Designing a minibinder for a Chloroflexota ABM domain-containing protein

The binder covers a patch of helices and loops on an ABM domain-containing protein from Chloroflexota. This surface mixes nonpolar side chains with glutamates, a histidine and exposed backbone, and the 86-residue minibinder meets it with its first two helices.

Target sequence: MICYTTTFLAVPGFEKEVMTILREHVKQSKKEQGLIASQAYRSETEPRRFFVYHVFTDSADNDVRRATKFYGEYILASLHGMFDTESLLMDRYQPITEVDSRHLKTTGA

Starting binder: MSYLEKLFRKAVSFAEKLMEDGDYKKAVLLIKNALKSSKEIFIEEFGKDGEKLINLAKELKNANSDEEVKKAMDEVFKLLDKLLSQ

Co-folded model of the target and the binder:
């Protein structure tokens, strides 16, 4: 299980478009095989800053192609031109605590 | 389909819609930012034509009327479409 995180600054004037796109992509991501959870957030103190995370059942090391397509086509390409690329930070996190499966929702078989 | 075509398909479509809606400043900003982030790839992939595209995008700031913006953006869209279809 691994968590992907993405944060960036929207280009001024595109904040509403970014929100609409992220809302739709989080909604559509529930159809992605192996996705456990995803949320998108807008910073309260930096209104142009957005944060998105995705938790997958598979290791990113074992499914780089699927993760690359997911982020490339569904996240970054949809936002292309709407965020400051120099502000983009992407990272991967391993769980440090045992995940309680009773609170997890799976999107695939 | 190239990496650049996949990356730009939605951005170009959205910019064209903004132009149709008369939101020229927003369309220009979107395309300039999209090309700025891919500048080196366009130059590496297309050489002189890539440099021409980047320069056309830089000159968008010099358009002072709606007619000038529409003309300049049309040149950008035509060259961009040509390069992405290769």
């Amino acid at each position: 299980m691994i968590c992907y995180t993405t944060t960036f600054l929207a280009v001024p004037g595109f904040e509403k478009e970014v929100m609409t796109i992220l809302r739709e992509h989080v909604k559509q991501s529930k159809k992605e095989q192996g996705l456990i959870a995803s949320q998108a957030y807008r910073s309260e103190t930096e209104p142009r800053r957005f944060f998105v995370y995705h938790v997958f059942t598979d290791s990113a090391d074992n499914d780089v192609r699927r993760a690359t397509k997911f982020y490339g086509e569904y996240i970054l390409a949809s936002l292309h031109g709407m965020f400051d690329t120099e502000s983009l930070l992407m990272d991967r996190y391993q769980p440090i605590t045992e995940v309680d499966s009773r609170h997890l929702k799976t999107t695939g078989a | 389909m190239s990496y650049l075509e996949k990356l730009f398909r939605k951005a170009v479509s959205f910019a064209e819609k903004l132009m149709e809606d008369g939101d020229y400043k927003k369309a220009v900003l979107l395309i300039k930012n999209a090309l700025k982030s891919s500048k080196e790839i366009f130059i590496e992939e297309f050489g002189k034509d890539g440099e021409k595209l980047i320069n056309l995008a830089k000159e968008l700031k010099n358009a002072n009327s709606d007619e000038e913006v529409k003309k300049a953006m049309d040149e950008v869209f035509k060259l961009l479409d040509k390069l992405l279809s290769q």

Every structure and outcome here is computed rather than measured, and may be mistaken. Each round mutates the incumbent, the best design so far. Residues belong to the binder unless marked as the target's.

1. L7 rests against target A77 and H80, and L29 against target V11 and F14. What happens with L7->K and L29->T?

Prediction: The pair is predicted to strengthen binding and is carried forward. K7 keeps both partners, T29 keeps only target F14, and Y3 now touches target G72 and A77, hydrogen bonding to the glycine's backbone. Lysine's long stem can plausibly stand in for leucine, though neither mutation can be credited alone.

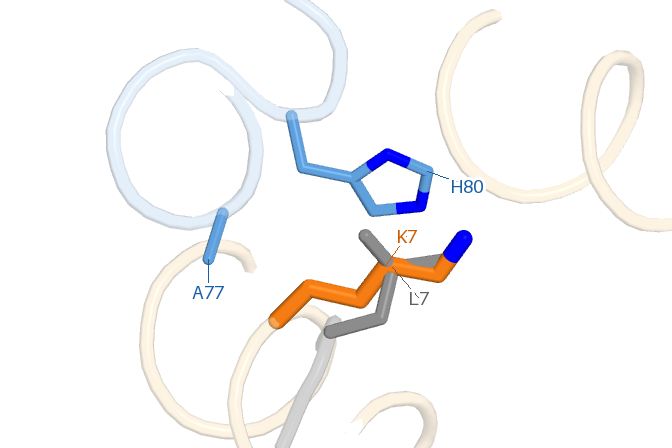
L7->K beside target A77 and H80, with the old side chain gray, the new one orange and target residues blue. Each close-up shows one of several predicted models, with close polar atoms joined by dashes; a bond that most other predictions lack is treated as absent in the text.

2. In helix 2, L35 and K36 have no steady partner on the target, and S38 grazes target H80. Do L35->I, K36->V and S38->D matter?

Prediction: The variant is expected to be a much weaker binder. It cannot be placed reliably on the target. Perhaps two adjacent beta-branched residues destabilize the helix.

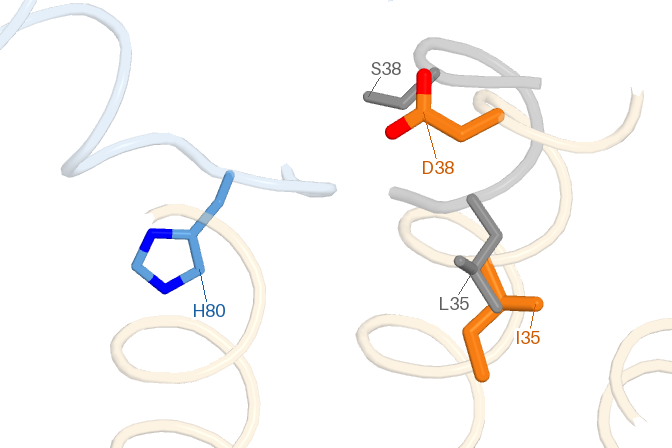
S38->D and L35->I with target H80.

3. Y3 lies against target G72 and A77, and K7 against target A77 and H80. What follows from Y3->M and K7->E?

Prediction: Predicted binding is greatly reduced. M3 touches target E73 instead, while E7 keeps the lysine's neighbors. Losing the ring, or adding an acid near an acidic target helix, may be responsible.

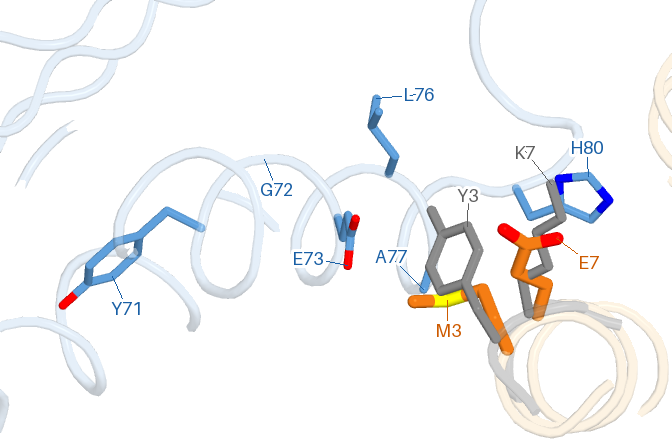
Y3->M and K7->E near target G72, E73, A77 and H80.

4. The binder's F14 contacts target E17 and M82, S38 brushes target H80, and K70 has no lasting target contact. How do F14->N, S38->D and K70->D fare?

Prediction: The calculation favors them, and this design becomes the incumbent. N14 hydrogen bonds to the backbone of target S78 and still touches target M82. D38 hydrogen bonds to target H80, while D70 stays unengaged. N33 gains a bond to the backbone of target G81, and target A77 trades Y3 for K10. The added hydrogen bonds probably contribute, but their shares are unknown.

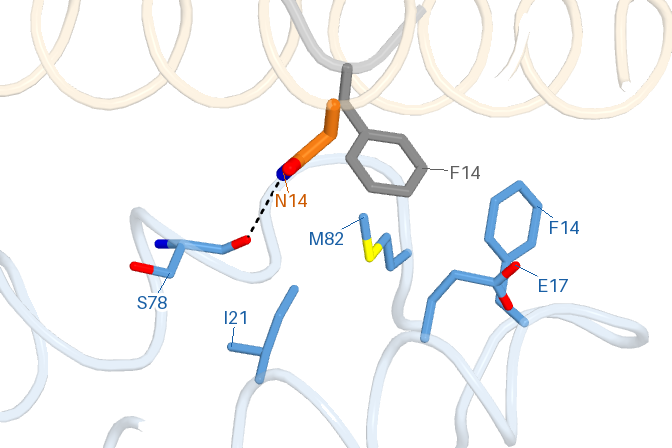
The binder's F14->N among target F14, E17, I21, S78 and M82.

5. Y3 bonds to the backbone of target G72, K7 leans on target A77 and H80, and L18 skims target F14 and E17. What about Y3->S, K7->N and L18->Q?

Prediction: They are predicted to weaken binding sharply. No dependable arrangement emerges. The shorter side chains likely cover less of the target, and glutamine may disturb the binder's own packing.

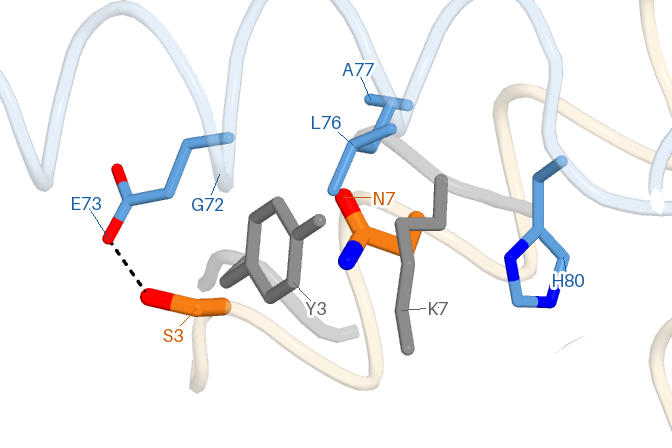
K7->N and Y3->S near target G72, E73, A77 and H80.

6. K26 bonds to the backbone of target G13, lies on target F14 and forms a salt bridge with target E17. A11 grazes target H80, to which D38 bonds. Where do A11->L, K26->D and D38->Y lead?

Prediction: This set is strongly disfavored by the calculation. The binder's placement is uncertain, but D26 would plausibly repel target E17, and tyrosine may not reproduce the aspartate's bond.

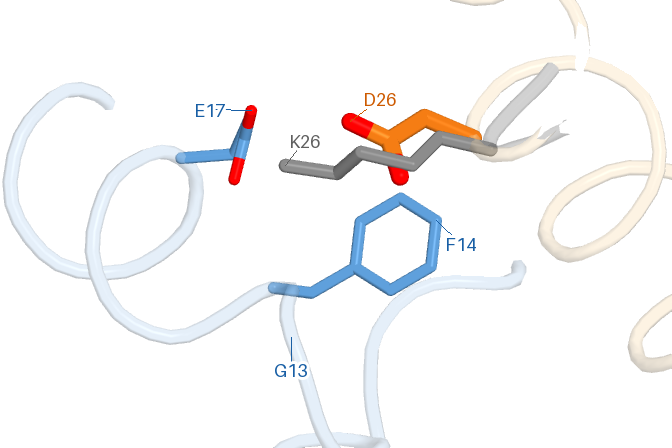
K26->D, overlaid on the incumbent's pose, with target G13, F14 and E17.

7. K6 makes a salt bridge with target E73, and L30 nestles among target F14, G81 and M82. What do K6->Y and L30->H do?

Prediction: A far weaker binder is expected. With no trustworthy complex to inspect, one inference is that polar histidine suits the leucine's nonpolar site poorly.

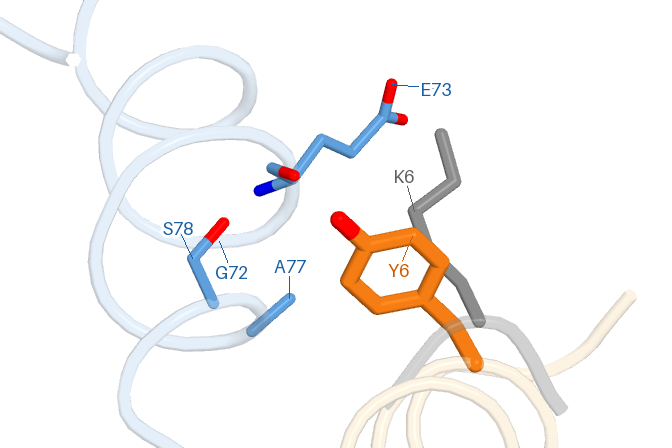
K6->Y, overlaid on the incumbent's pose, near target E73 and A77.

8. F8 presses on target H80, A11 just reaches it, and K26 engages target G13, F14 and E17. How does binding respond to F8->A, A11->V and K26->S?

Prediction: Predicted binding is severely reduced. The docking is unresolved, though alanine and serine are probably too short to replace the ring and the lysine.

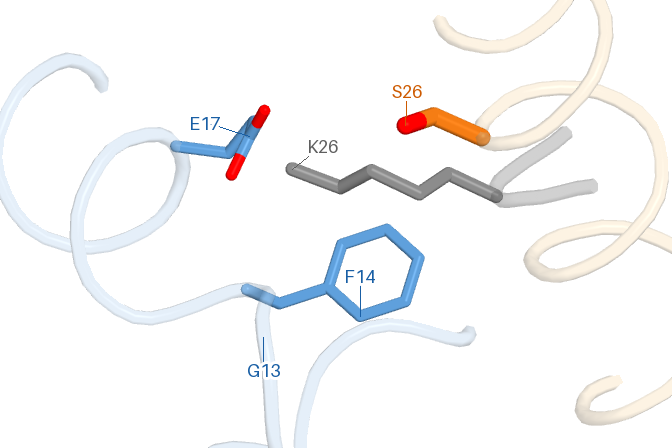
K26->S, overlaid on the incumbent's pose, with target G13, F14 and E17.

9. K6 pairs with target E73, K7 touches target A77 and H80, and A34 sits against that histidine, bonding to it through its own backbone. What comes of K6->M, K7->L and A34->H?

Prediction: The calculation heavily disfavors the trio. No reliable contacts can be assigned. Since the starting design accommodates L7, crowding at position 34 is a likelier suspect.

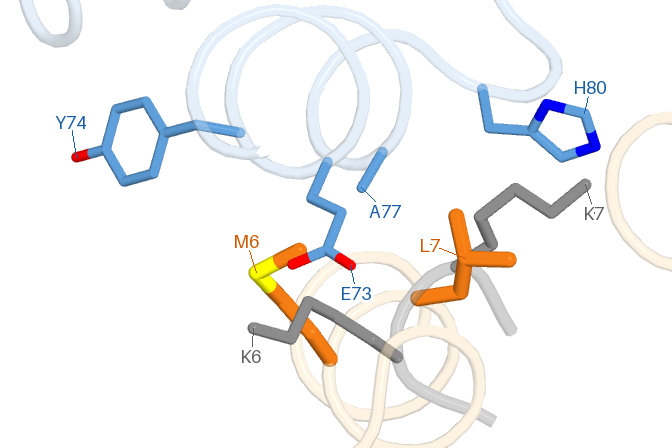
K6->M and K7->L with target E73, Y74, A77 and H80.

10. L18 lightly touches target F14 and E17, while N33 rests on target G81 and bonds to its backbone. Which way do L18->V and N33->K push?

Prediction: Together they are predicted to weaken binding greatly. The model settles on no clear position. Lysine may overshoot the backbone that asparagine reaches, and valine may strain helix 1.

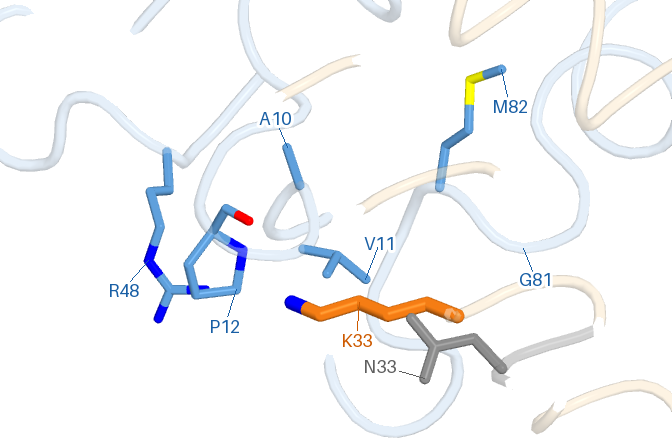
N33->K, overlaid on the incumbent's pose, near target V11, R48, G81 and M82.

11. T29 touches target F14, L30 touches target F14, G81 and M82, and N33 bonds to target G81. What is the effect of T29->L, L30->S and N33->I?

Prediction: This is expected to be a much weaker binder. Its bound geometry is unclear, but serine presumably gives up nonpolar packing, and isoleucine's side chain cannot hydrogen bond.

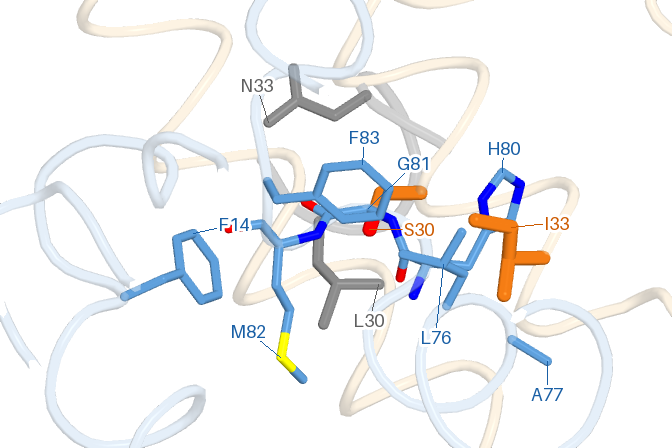
N33->I and L30->S, overlaid on the incumbent's pose, near target F14, G81 and M82.

12. N14 meets target S78 and M82, L30 meets target F14, G81 and M82, and D38 bonds to target H80. How about N14->R, L30->I and D38->E?

Prediction: Predicted binding is sharply reduced. R14 keeps the asparagine's contacts and adds target I21, but I30 loses target G81, E38 only brushes target H80, and K10 stops packing against target S78. Exact shape and reach seem to matter, even between similar side chains.

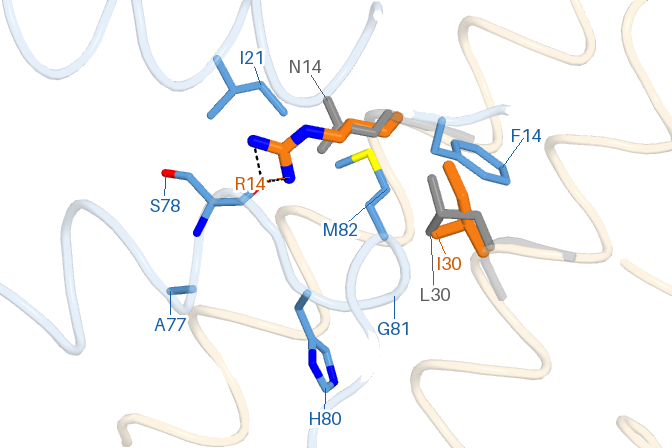
L30->I and N14->R among target F14, I21, S78, G81 and M82.

13. Y3 and N33 bond to the backbones of target G72 and G81 respectively, and L30 fits against target F14, G81 and M82. What results from Y3->L, L30->F and N33->D?

Prediction: The combination is strongly disfavored by the calculation. No convincing complex appears. Phenylalanine may be too bulky, and aspartate lacks the amide that can donate a hydrogen bond.

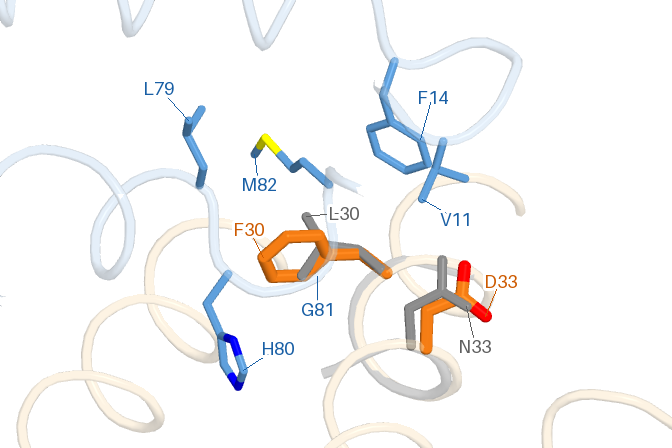
L30->F and N33->D, overlaid on the incumbent's pose, near target F14, G81 and M82.

14. K6 pairs with target E73, and A11 scarcely reaches target H80. What should we expect from K6->E and A11->L?

Prediction: They are predicted to weaken binding. L11 still only grazes target H80, while E6 puts a negative charge close to target E73, making repulsion the likely cost.

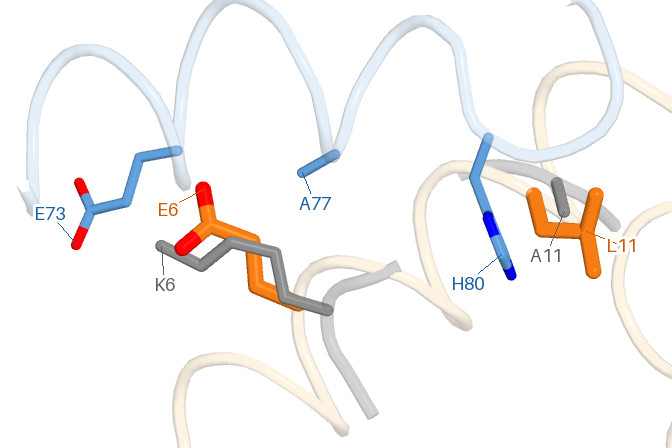
K6->E and A11->L with target E73, A77 and H80.

15. K6 has its salt bridge to target E73, and K10 lies along target A77 and S78, bonding to the serine. What happens with K6->M and K10->A?

Prediction: Predicted binding is essentially unchanged, and the incumbent stays. M6 settles against target Y74 and A77, A10 hardly reaches the old partners, and Y3 shifts from target G72 to target E73. New packing may offset the lost polar contacts, or those contacts may contribute little.

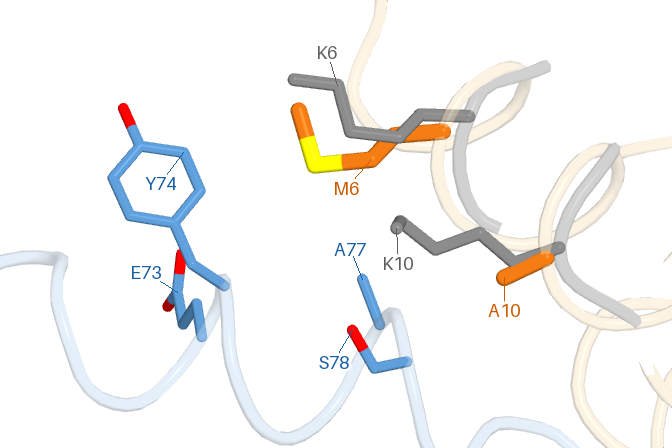
K10->A and K6->M with target E73, Y74, A77 and S78.

16. A11 brushes target H80, A34 sits against it, and K26 spans target G13, F14 and E17. How do A11->H, K26->N and A34->Q perform?

Prediction: The result is expected to be a far weaker binder. Its position is undetermined, but a lost charge at 26 and extra bulk beside target H80 are plausible causes.

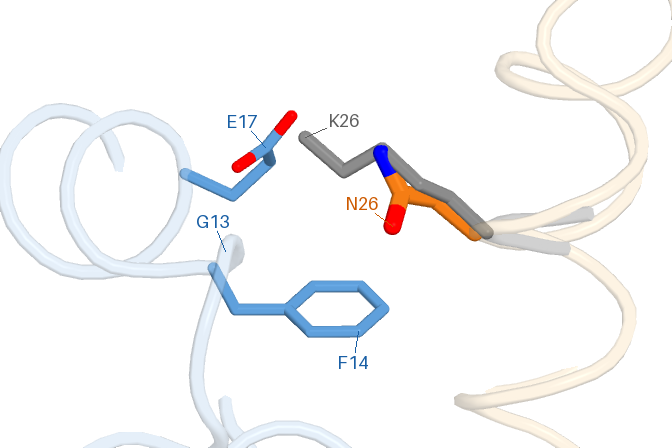
K26->N, overlaid on the incumbent's pose, with target G13, F14 and E17.

17. Neither K39 in helix 2 nor D74 in helix 4 steadily contacts the target. Do K39->R and D74->E make a difference?

Prediction: Predicted binding is about the same, so the incumbent is retained. Both residues keep their charge and remain out of steady contact, which probably explains it.

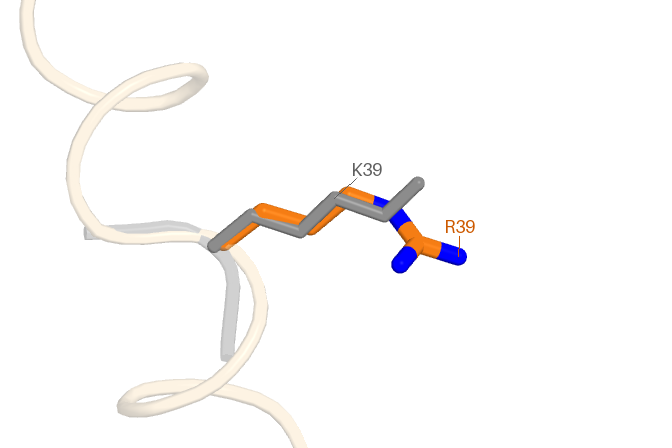
K39->R, with no target residue close enough to draw.

The best design overall comes from round 4 and carries L7->K, F14->N, L29->T, S38->D and K70->D. Its interface is modelled with confidence, and it is expected to be a stronger binder than the start.

Final binder: MSYLEKKFRKAVSNAEKLMEDGDYKKAVTLIKNALKSDKEIFIEEFGKDGEKLINLAKELKNANSDEEVDKAMDEVFKLLDKLLSQ

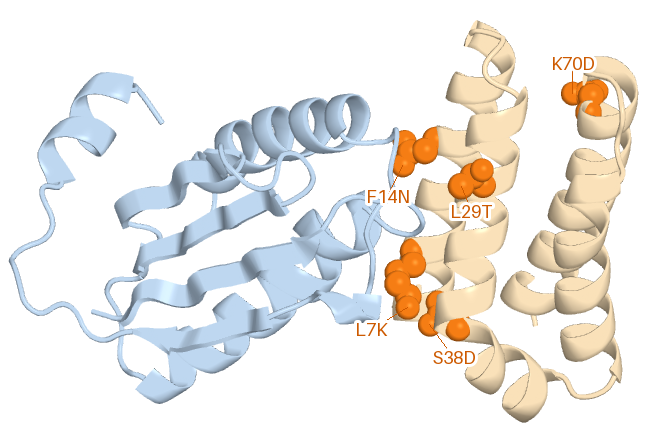
The final complex, with the target pale blue, the binder pale orange and side chains that differ from the start as orange spheres.

What, then, does this target want? Because every round combines mutations, the preferences at single positions are inferences. On helix 2, the predictions favor a long positive side chain at 26 for target E17, leucine at 30 against target F14, G81 and M82, and an amide at 33 for the backbone of target G81. Around target H80, they favor a small residue at 34 and a short acid at 38.

On helix 1, they favor aromatic rings at 3 and 8, lysine at 7 across target A77 and H80, and a hydrogen-bonding residue such as asparagine at 14 for the backbone of target S78. Positions 6 and 10 look more forgiving. The predictions argue against acids at 6, 7 or 26, bulk at 34, and any of the tested departures from leucine at 30.